# Substitutions in a nanobody against a Lacipirellula parvula peroxiredoxin

The target was the thioredoxin-dependent peroxiredoxin of Lacipirellula parvula.

Target sequence: MLRFLSLTCFAALLAATAMTAHADETKPVDLKVGDKAPKFAGDNDEGKAWKSDDHVGKKIIVLYFYPKDMTPGCTKQACTYRDMQKDFTGKDVEIIGVSGDSVESHQNFKSEHELNFTLLADPKGEIAKAFGVKLLSNSPDSIVTSRWTFIIDDEGKIAYKNDKVDAAKDPTTVLKVIEELEAKKS

Starting nanobody, numbered sequentially rather than by an antibody scheme: QVQLQESGGGLVQAGGSLRLSCAASGRTSSLIYVGWFRQAPGKEREFVATVNLYVDYTVYADFVKGRFTLSRDNAKNMVYLQMNSLKPEDTAVYYCGARELSTNFDRPDAYAYWGQGTQVTVSS

A model of the two together, with the target as the first chain:
Amino acid sequence: MLRFLSLTCFAALLAATAMTAHADETKPVDLKVGDKAPKFAGDNDEGKAWKSDDHVGKKIIVLYFYPKDMTPGCTKQACTYRDMQKDFTGKDVEIIGVSGDSVESHQNFKSEHELNFTLLADPKGEIAKAFGVKLLSNSPDSIVTSRWTFIIDDEGKIAYKNDKVDAAKDPTTVLKVIEELEAKKS
Amino acid sequence: QVQLQESGGGLVQAGGSLRLSCAASGRTSSLIYVGWFRQAPGKEREFVATVNLYVDYTVYADFVKGRFTLSRDNAKNMVYLQMNSLKPEDTAVYYCGARELSTNFDRPDAYAYWGQGTQVTVSS
């Protein structure tokens, strides 16, 4: 009795756990325009928790993923968003940058270039995974994302996805998309 | 203010199992991570496993390698650590910790709230 019970439970547990544990973890996320934005959170550049439920569904959110702080392309992209801040705030749009860099790195990046929007630290790729963003590096200490941009509309749905972002043109392209979104509201 | 209370520790033979529980009370809505750490005599407190309560993301230390499973019951503000295939080197005081931030979730010095700990002893 005891030996049959032990063997049966062991075999059943192994089969069940193996089948269920890996199916969802290996399938890539592929968000489409019209999908509800996934829930996400990160620490902002002030070392404070930032939760998507406090922001999504209230404003249009530009959520852009970039590889790494202080690199030339990423710096140009961020500085262009900085310089266009009045265009976005005048349309009630929130800009959020995401990378695998630490809070401290984001603080330095923001201070060095006088950036004026939120940066979220995603060193383990929690946010990138939620949005299906392609990783260029899976280092256990800090991930490196590809350059992707999403727009989340004021109803919390994905309104735009670009997985081949041009760093120099991204902020201008995003603004044009937002203007088109606003023109369709009637 | 958050209060944490661990339970479920005890003495078990090598190869055996224990289930630890962490009850969270107080202002728990601000918590991002609740996790388990352990401290053997003469050693530093080390990371075991943690869960992001907001996005349901779970992380395990490499040494657990599928032997431990972390789960939770949000309605009861409970986090559980199922420990299987226990080894004598798993002997330690196990602490539940809670953190209001997303980064540094595997660093004991980053956690703001701690329980009193529960002793786990694995005999050979």

All structures and outcomes below are computed predictions, and none has been checked by experiment.

## Design 1: tyrosine 54 to aspartate and valine 55 to isoleucine

Together, these CDR2 substitutions were predicted to impair binding relative to the starting nanobody, the first parent. Tyr54 had lain against the target's Lys39, Phe40, Ala41, Lys51 and Asp53, hydrogen bonding to Ser52 and Asp53, while Val55 touched Phe40. The variant could not be placed reliably. Losing the ring and bringing a negative charge near Asp53 may explain this, although Ile55 could have contributed.

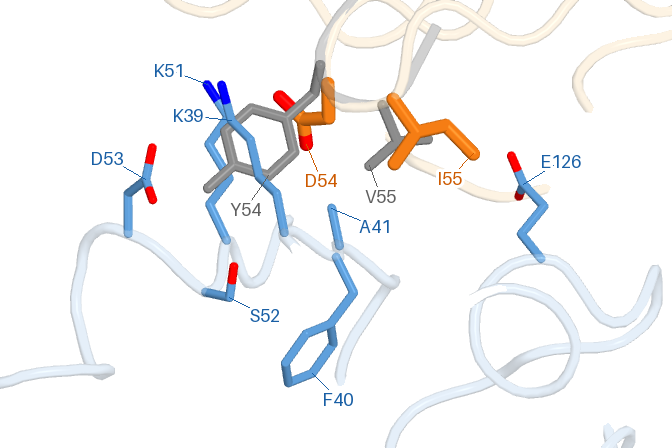
Tyrosine 54 to aspartate and valine 55 to isoleucine, overlaid on the parent's pose near target Phe40 and Asp53, with old side chains gray, new ones orange and target residues blue. Dashes in these pictures mark polar contacts in a single prediction; the discussion ignores those that don't recur across predictions.

## Design 2: tyrosine 54 to glutamine and tyrosine 57 to phenylalanine

This CDR2 pair was predicted to impair binding, and again no dependable binding mode emerged. Glutamine is uncharged but lacks the broad, flat face of Tyr54. Phenylalanine retained the ring that Tyr57 had rested against target Glu126, making position 54 the likelier cause.

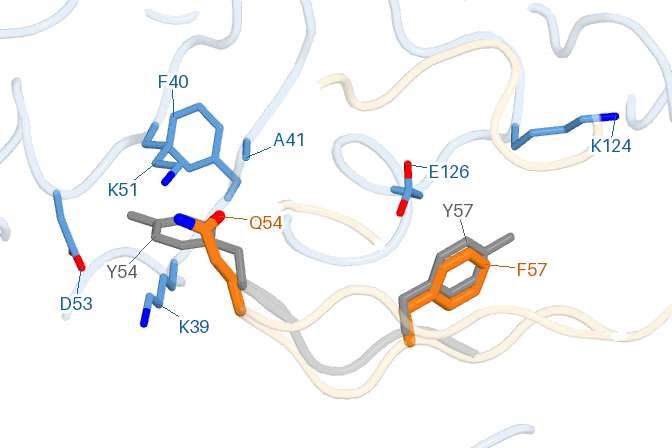
Tyrosine 54 to glutamine and tyrosine 57 to phenylalanine, overlaid on the parent's pose near target Phe40, Asp53 and Glu126.

## Design 3: tyrosine 33 to arginine and phenylalanine 105 to tyrosine

Binding was predicted to improve with these substitutions, and the design became the parent. In CDR1, Arg33 replaced a hydrogen bond to target Glu126 with a salt bridge. In CDR3, Tyr105 leaned on target Lys124 as phenylalanine had. The binder's Ile32 also gained contact with Ala41 and Ala49, and its Tyr57 with Lys129, while Ser102 left Gly42. The charge pairing was a plausible source of the gain, but neither substitution was tried alone.

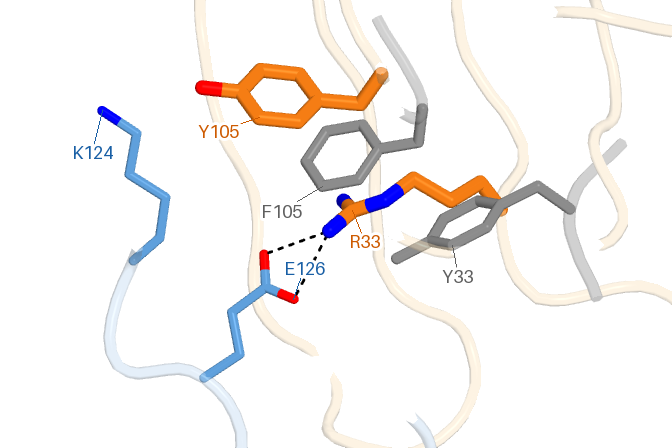
Tyrosine 33 to arginine and phenylalanine 105 to tyrosine, with target Lys124 and Glu126.

## Design 4: threonine 103 to valine

Valine at this CDR3 position was predicted to impair binding. It kept the backbone hydrogen bond to target Asp43 and touched both Asp43 and Pro123, but lost the side-chain hydrogen bond. Because the two amino acids are similar in shape, the result pointed to the threonine hydroxyl as a useful partner for Asp43.

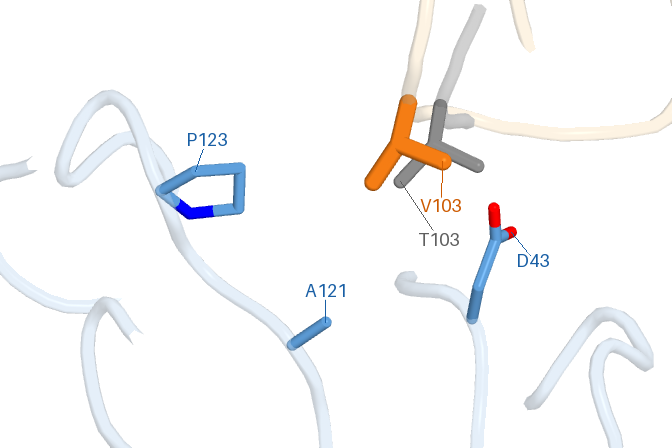
Threonine 103 to valine, with target Asp43 and Pro123.

## Design 5: leucine 101 to phenylalanine

This CDR3 substitution left predicted binding essentially unchanged, so the parent was retained. Leu101 had nestled against target Asp43, Lys48 and Ala49, whereas phenylalanine only grazed Asp43 and Ala49. The nanobody shifted, losing contacts from Ser29 and Ile32 while gaining others, including a salt bridge from its Asp106 to target Lys124. Gains and losses apparently balanced.

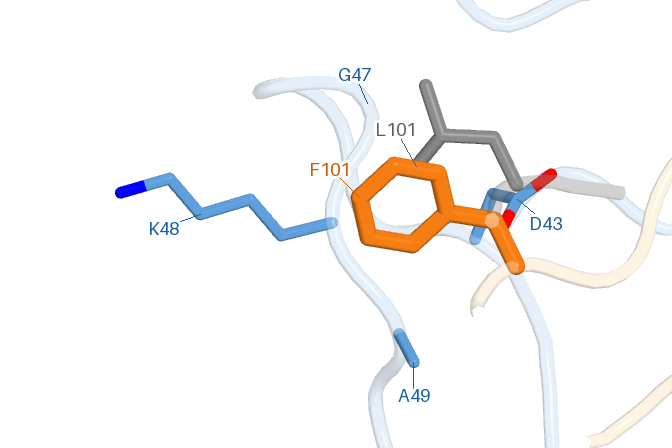
Leucine 101 to phenylalanine, with target Asp43, Lys48 and Ala49.

## Design 6: tyrosine 57 to aspartate

Aspartate was predicted to impair binding severely. Tyr57 had covered the target's helical residues Glu126 and Lys129, but the variant had no reliable placement. A short, acidic side chain probably gave up that coverage and was repelled by Glu126.

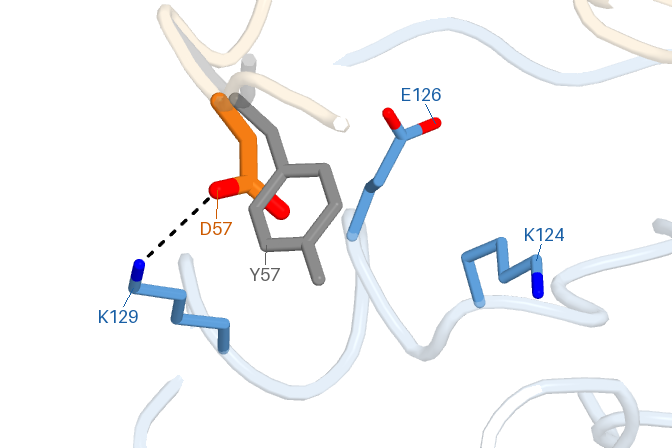
Tyrosine 57 to aspartate, with target Glu126 and Lys129.

## Design 7: tyrosine 57 to phenylalanine

Phenylalanine was predicted to improve binding and was carried into the new parent. Its ring lay against target Glu126 and Lys129 just as tyrosine's had, so the contacts did not explain the gain. The hydroxyl, with no hydrogen bond to the target, may have been costly to remove from water. The result also strengthened the suspicion against Gln54 in design 2, although the parents differed.

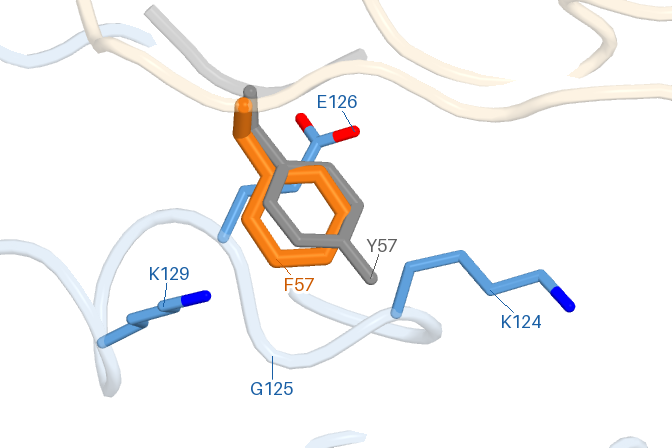
Tyrosine 57 to phenylalanine, with target Lys124, Glu126 and Lys129.

## Design 8: asparagine 52 to arginine

This CDR2 substitution was predicted to impair binding sharply. The binder's Asn52 had hydrogen bonded to target Glu126, and with arginine the complex could not be modelled with confidence. Despite its complementary charge, arginine may have been too long for this position, particularly with Arg33 already engaging the same glutamate.

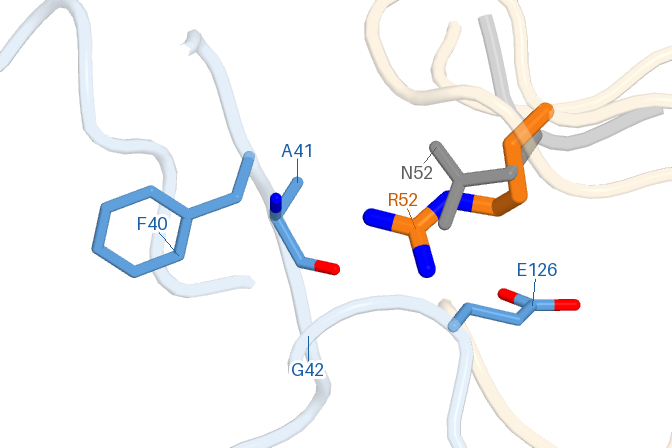
Asparagine 52 to arginine, overlaid on the parent's pose near target Phe40, Ala41 and Glu126.

## Design 9: serine 102 to histidine

A large impairment of binding was predicted for histidine at this CDR3 position. Ser102 had hydrogen bonded to both the backbone and the side chain of target Asp43. The variant's position on the target was uncertain, suggesting that a bulky ring could not fit where serine approached the strand so closely.

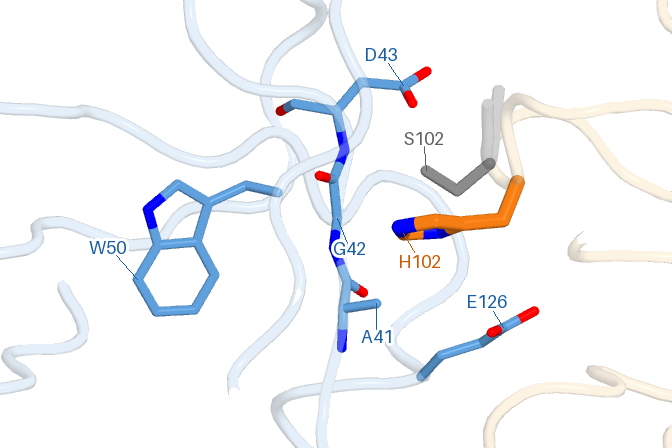
Serine 102 to histidine, with target Ala41, Gly42 and Asp43.

## Design 10: phenylalanine 57 to isoleucine

Isoleucine was predicted to impair binding. It still touched target Glu126 and Lys129, so no partner was lost. A flat ring presumably covered the hydrocarbon portions of those long side chains better than a smaller, branched group did.

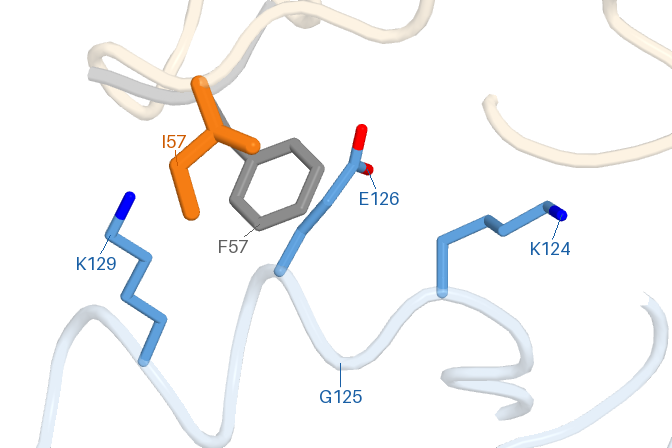
Phenylalanine 57 to isoleucine, with target Glu126 and Lys129.

## Design 11: isoleucine 32 to phenylalanine

Enlarging this CDR1 residue was predicted to impair binding. Phe32 kept target Ala41 and Ala49 but exchanged Lys51 for Gly42. The binder's Ser102 also reached Gly42 while losing some of its hydrogen bonding to Asp43, and Val55 lost Ala130. The ring seemed to disturb the fit of the neighboring loops.

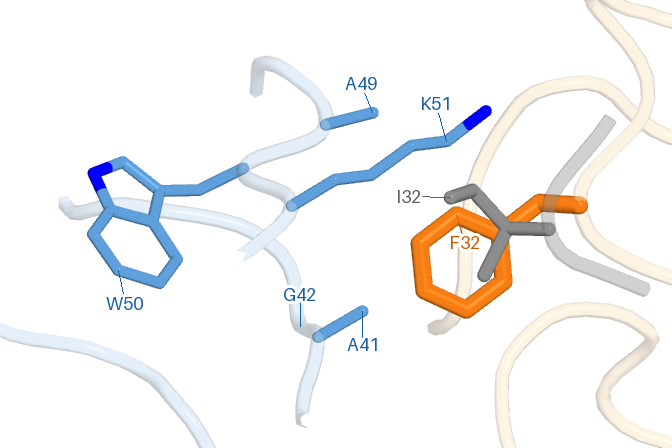
Isoleucine 32 to phenylalanine, with target Ala41, Gly42, Ala49 and Lys51.

## Design 12: leucine 101 to arginine

Binding was predicted to be impaired by arginine here. It stayed against target Asp43 and Lys48 and hydrogen bonded to the Gly47 backbone, but lost Ala49 and formed no salt bridge. A positive charge beside Lys48 may have been unfavorable, which would fit the tolerance of uncharged phenylalanine in design 5.

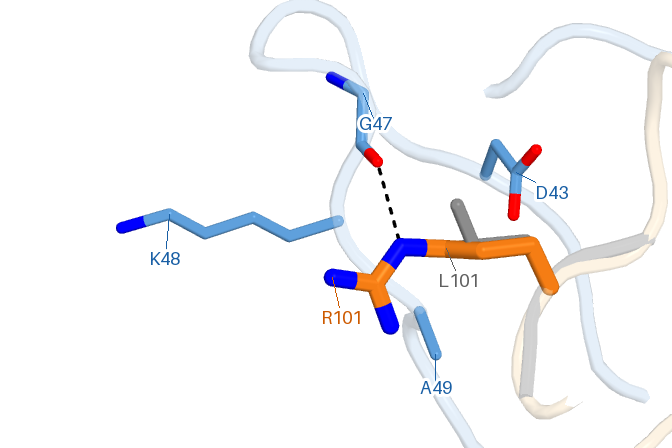
Leucine 101 to arginine, with target Asp43, Gly47, Lys48 and Ala49.

## Design 13: valine 55 to phenylalanine and phenylalanine 57 to glutamine

These CDR2 substitutions were together predicted to impair binding. Phe55 kept target Phe40 and Glu126 but traded Ala130 for Lys39. Gln57 retained Glu126 and Lys129 and added a hydrogen bond to the Glu126 backbone. Although the binder's Asp106 gained a salt bridge to Lys124, its Asn52 lost the bond to Glu126, and Ser29 and Ile32 also lost contacts. Either the added bulk at 55 or the missing ring at 57 could have been responsible.

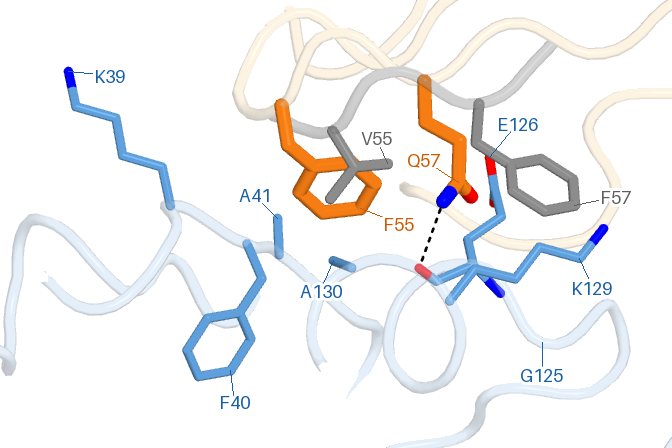
Valine 55 to phenylalanine and phenylalanine 57 to glutamine, with target Lys39, Phe40, Glu126, Lys129 and Ala130.

## Design 14: tyrosine 54 to tryptophan

Tryptophan was predicted to improve binding, and this design became the parent. Trp54 kept target Phe40, Ala41, Lys51 and Asp53 but no longer reached Lys39. The binder's Ser29 and Tyr105 lost hydrogen bonds to Lys51 and Lys124, respectively. No new partner accounted for the gain, though the larger ring may have covered the patch more fully, consistent with the predicted impairment in both designs lacking a ring here.

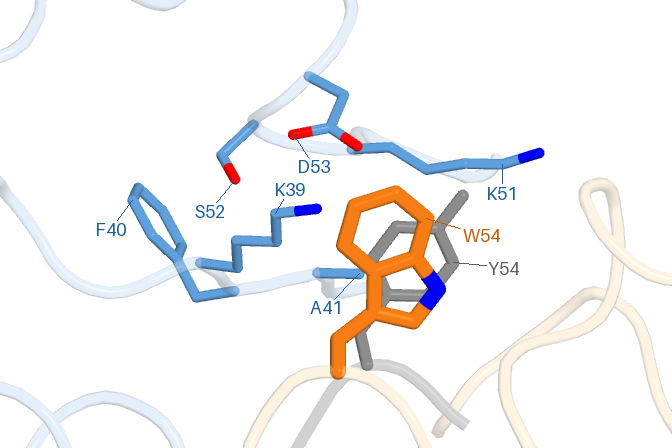
Tyrosine 54 to tryptophan, with target Lys39, Phe40, Ala41, Lys51 and Asp53.

## Design 15: arginine 33 to valine and phenylalanine 57 to tyrosine

This pair was predicted to impair binding greatly. The salt bridge to target Glu126 disappeared, and Val33 made no lasting contact. Tyr57 kept Glu126 and Lys129 but lost Lys124. As the nanobody shifted, its Val55 left Ala130 and its Ser29 regained a backbone hydrogen bond to Lys51. Reversing design 7 probably cost something, and the missing salt bridge plausibly added to that, but the effects were not separated.

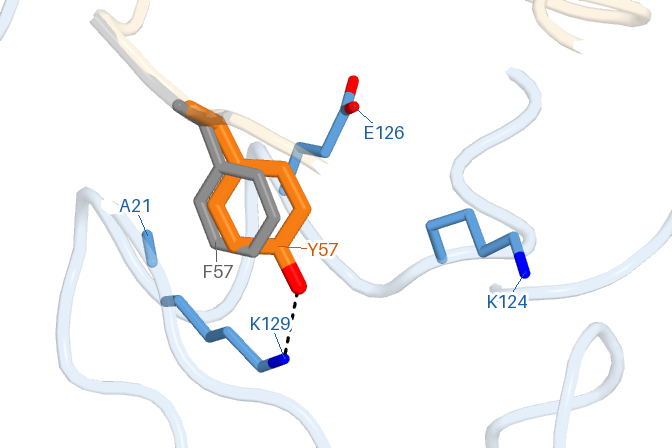
Phenylalanine 57 to tyrosine, with the parent laid onto the new pose near target Lys124, Glu126 and Lys129.

## The resulting nanobody

Design 14 was the best overall. It combined tyrosine 33 to arginine, tyrosine 54 to tryptophan, tyrosine 57 to phenylalanine and phenylalanine 105 to tyrosine. Its interface was modelled with confidence, and it was predicted to bind far better than the starting nanobody.

Final sequence: QVQLQESGGGLVQAGGSLRLSCAASGRTSSLIRVGWFRQAPGKEREFVATVNLWVDFTVYADFVKGRFTLSRDNAKNMVYLQMNSLKPEDTAVYYCGARELSTNYDRPDAYAYWGQGTQVTVSS

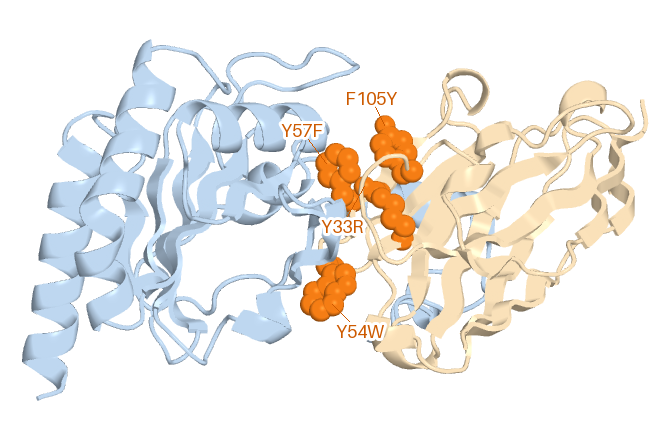
The whole final complex, with the target pale blue, the nanobody pale orange and side chains differing from the start as orange spheres.

## What the predictions favored

Around target Glu126, the predictions favored a positive charge at binder position 33, a compact hydrogen bonding asparagine at 52 and an aromatic ring at 57, preferably phenylalanine. The patch formed by target Phe40, Ala41, Lys51 and Asp53 suited a large aromatic at binder position 54, with tryptophan the best tried and valine retained beside it at 55.

Target Asp43 called for small hydroxyl-bearing residues, the binder's Ser102 and Thr103. Nearby, moderately sized hydrophobic residues suited positions 32 and 101, although 101 also tolerated phenylalanine. Binder Tyr105 and Val59 rested against target Lys124, but their individual contributions were not established.

The predictions disfavored extra bulk at binder positions 32, 52 and 102, arginine at 101, aspartate at 57 and loss of the hydroxyl at 103. Every design that removed the ring at 54 or 57, or the charge at 33, also had weaker predicted binding, though several of these carried a second substitution.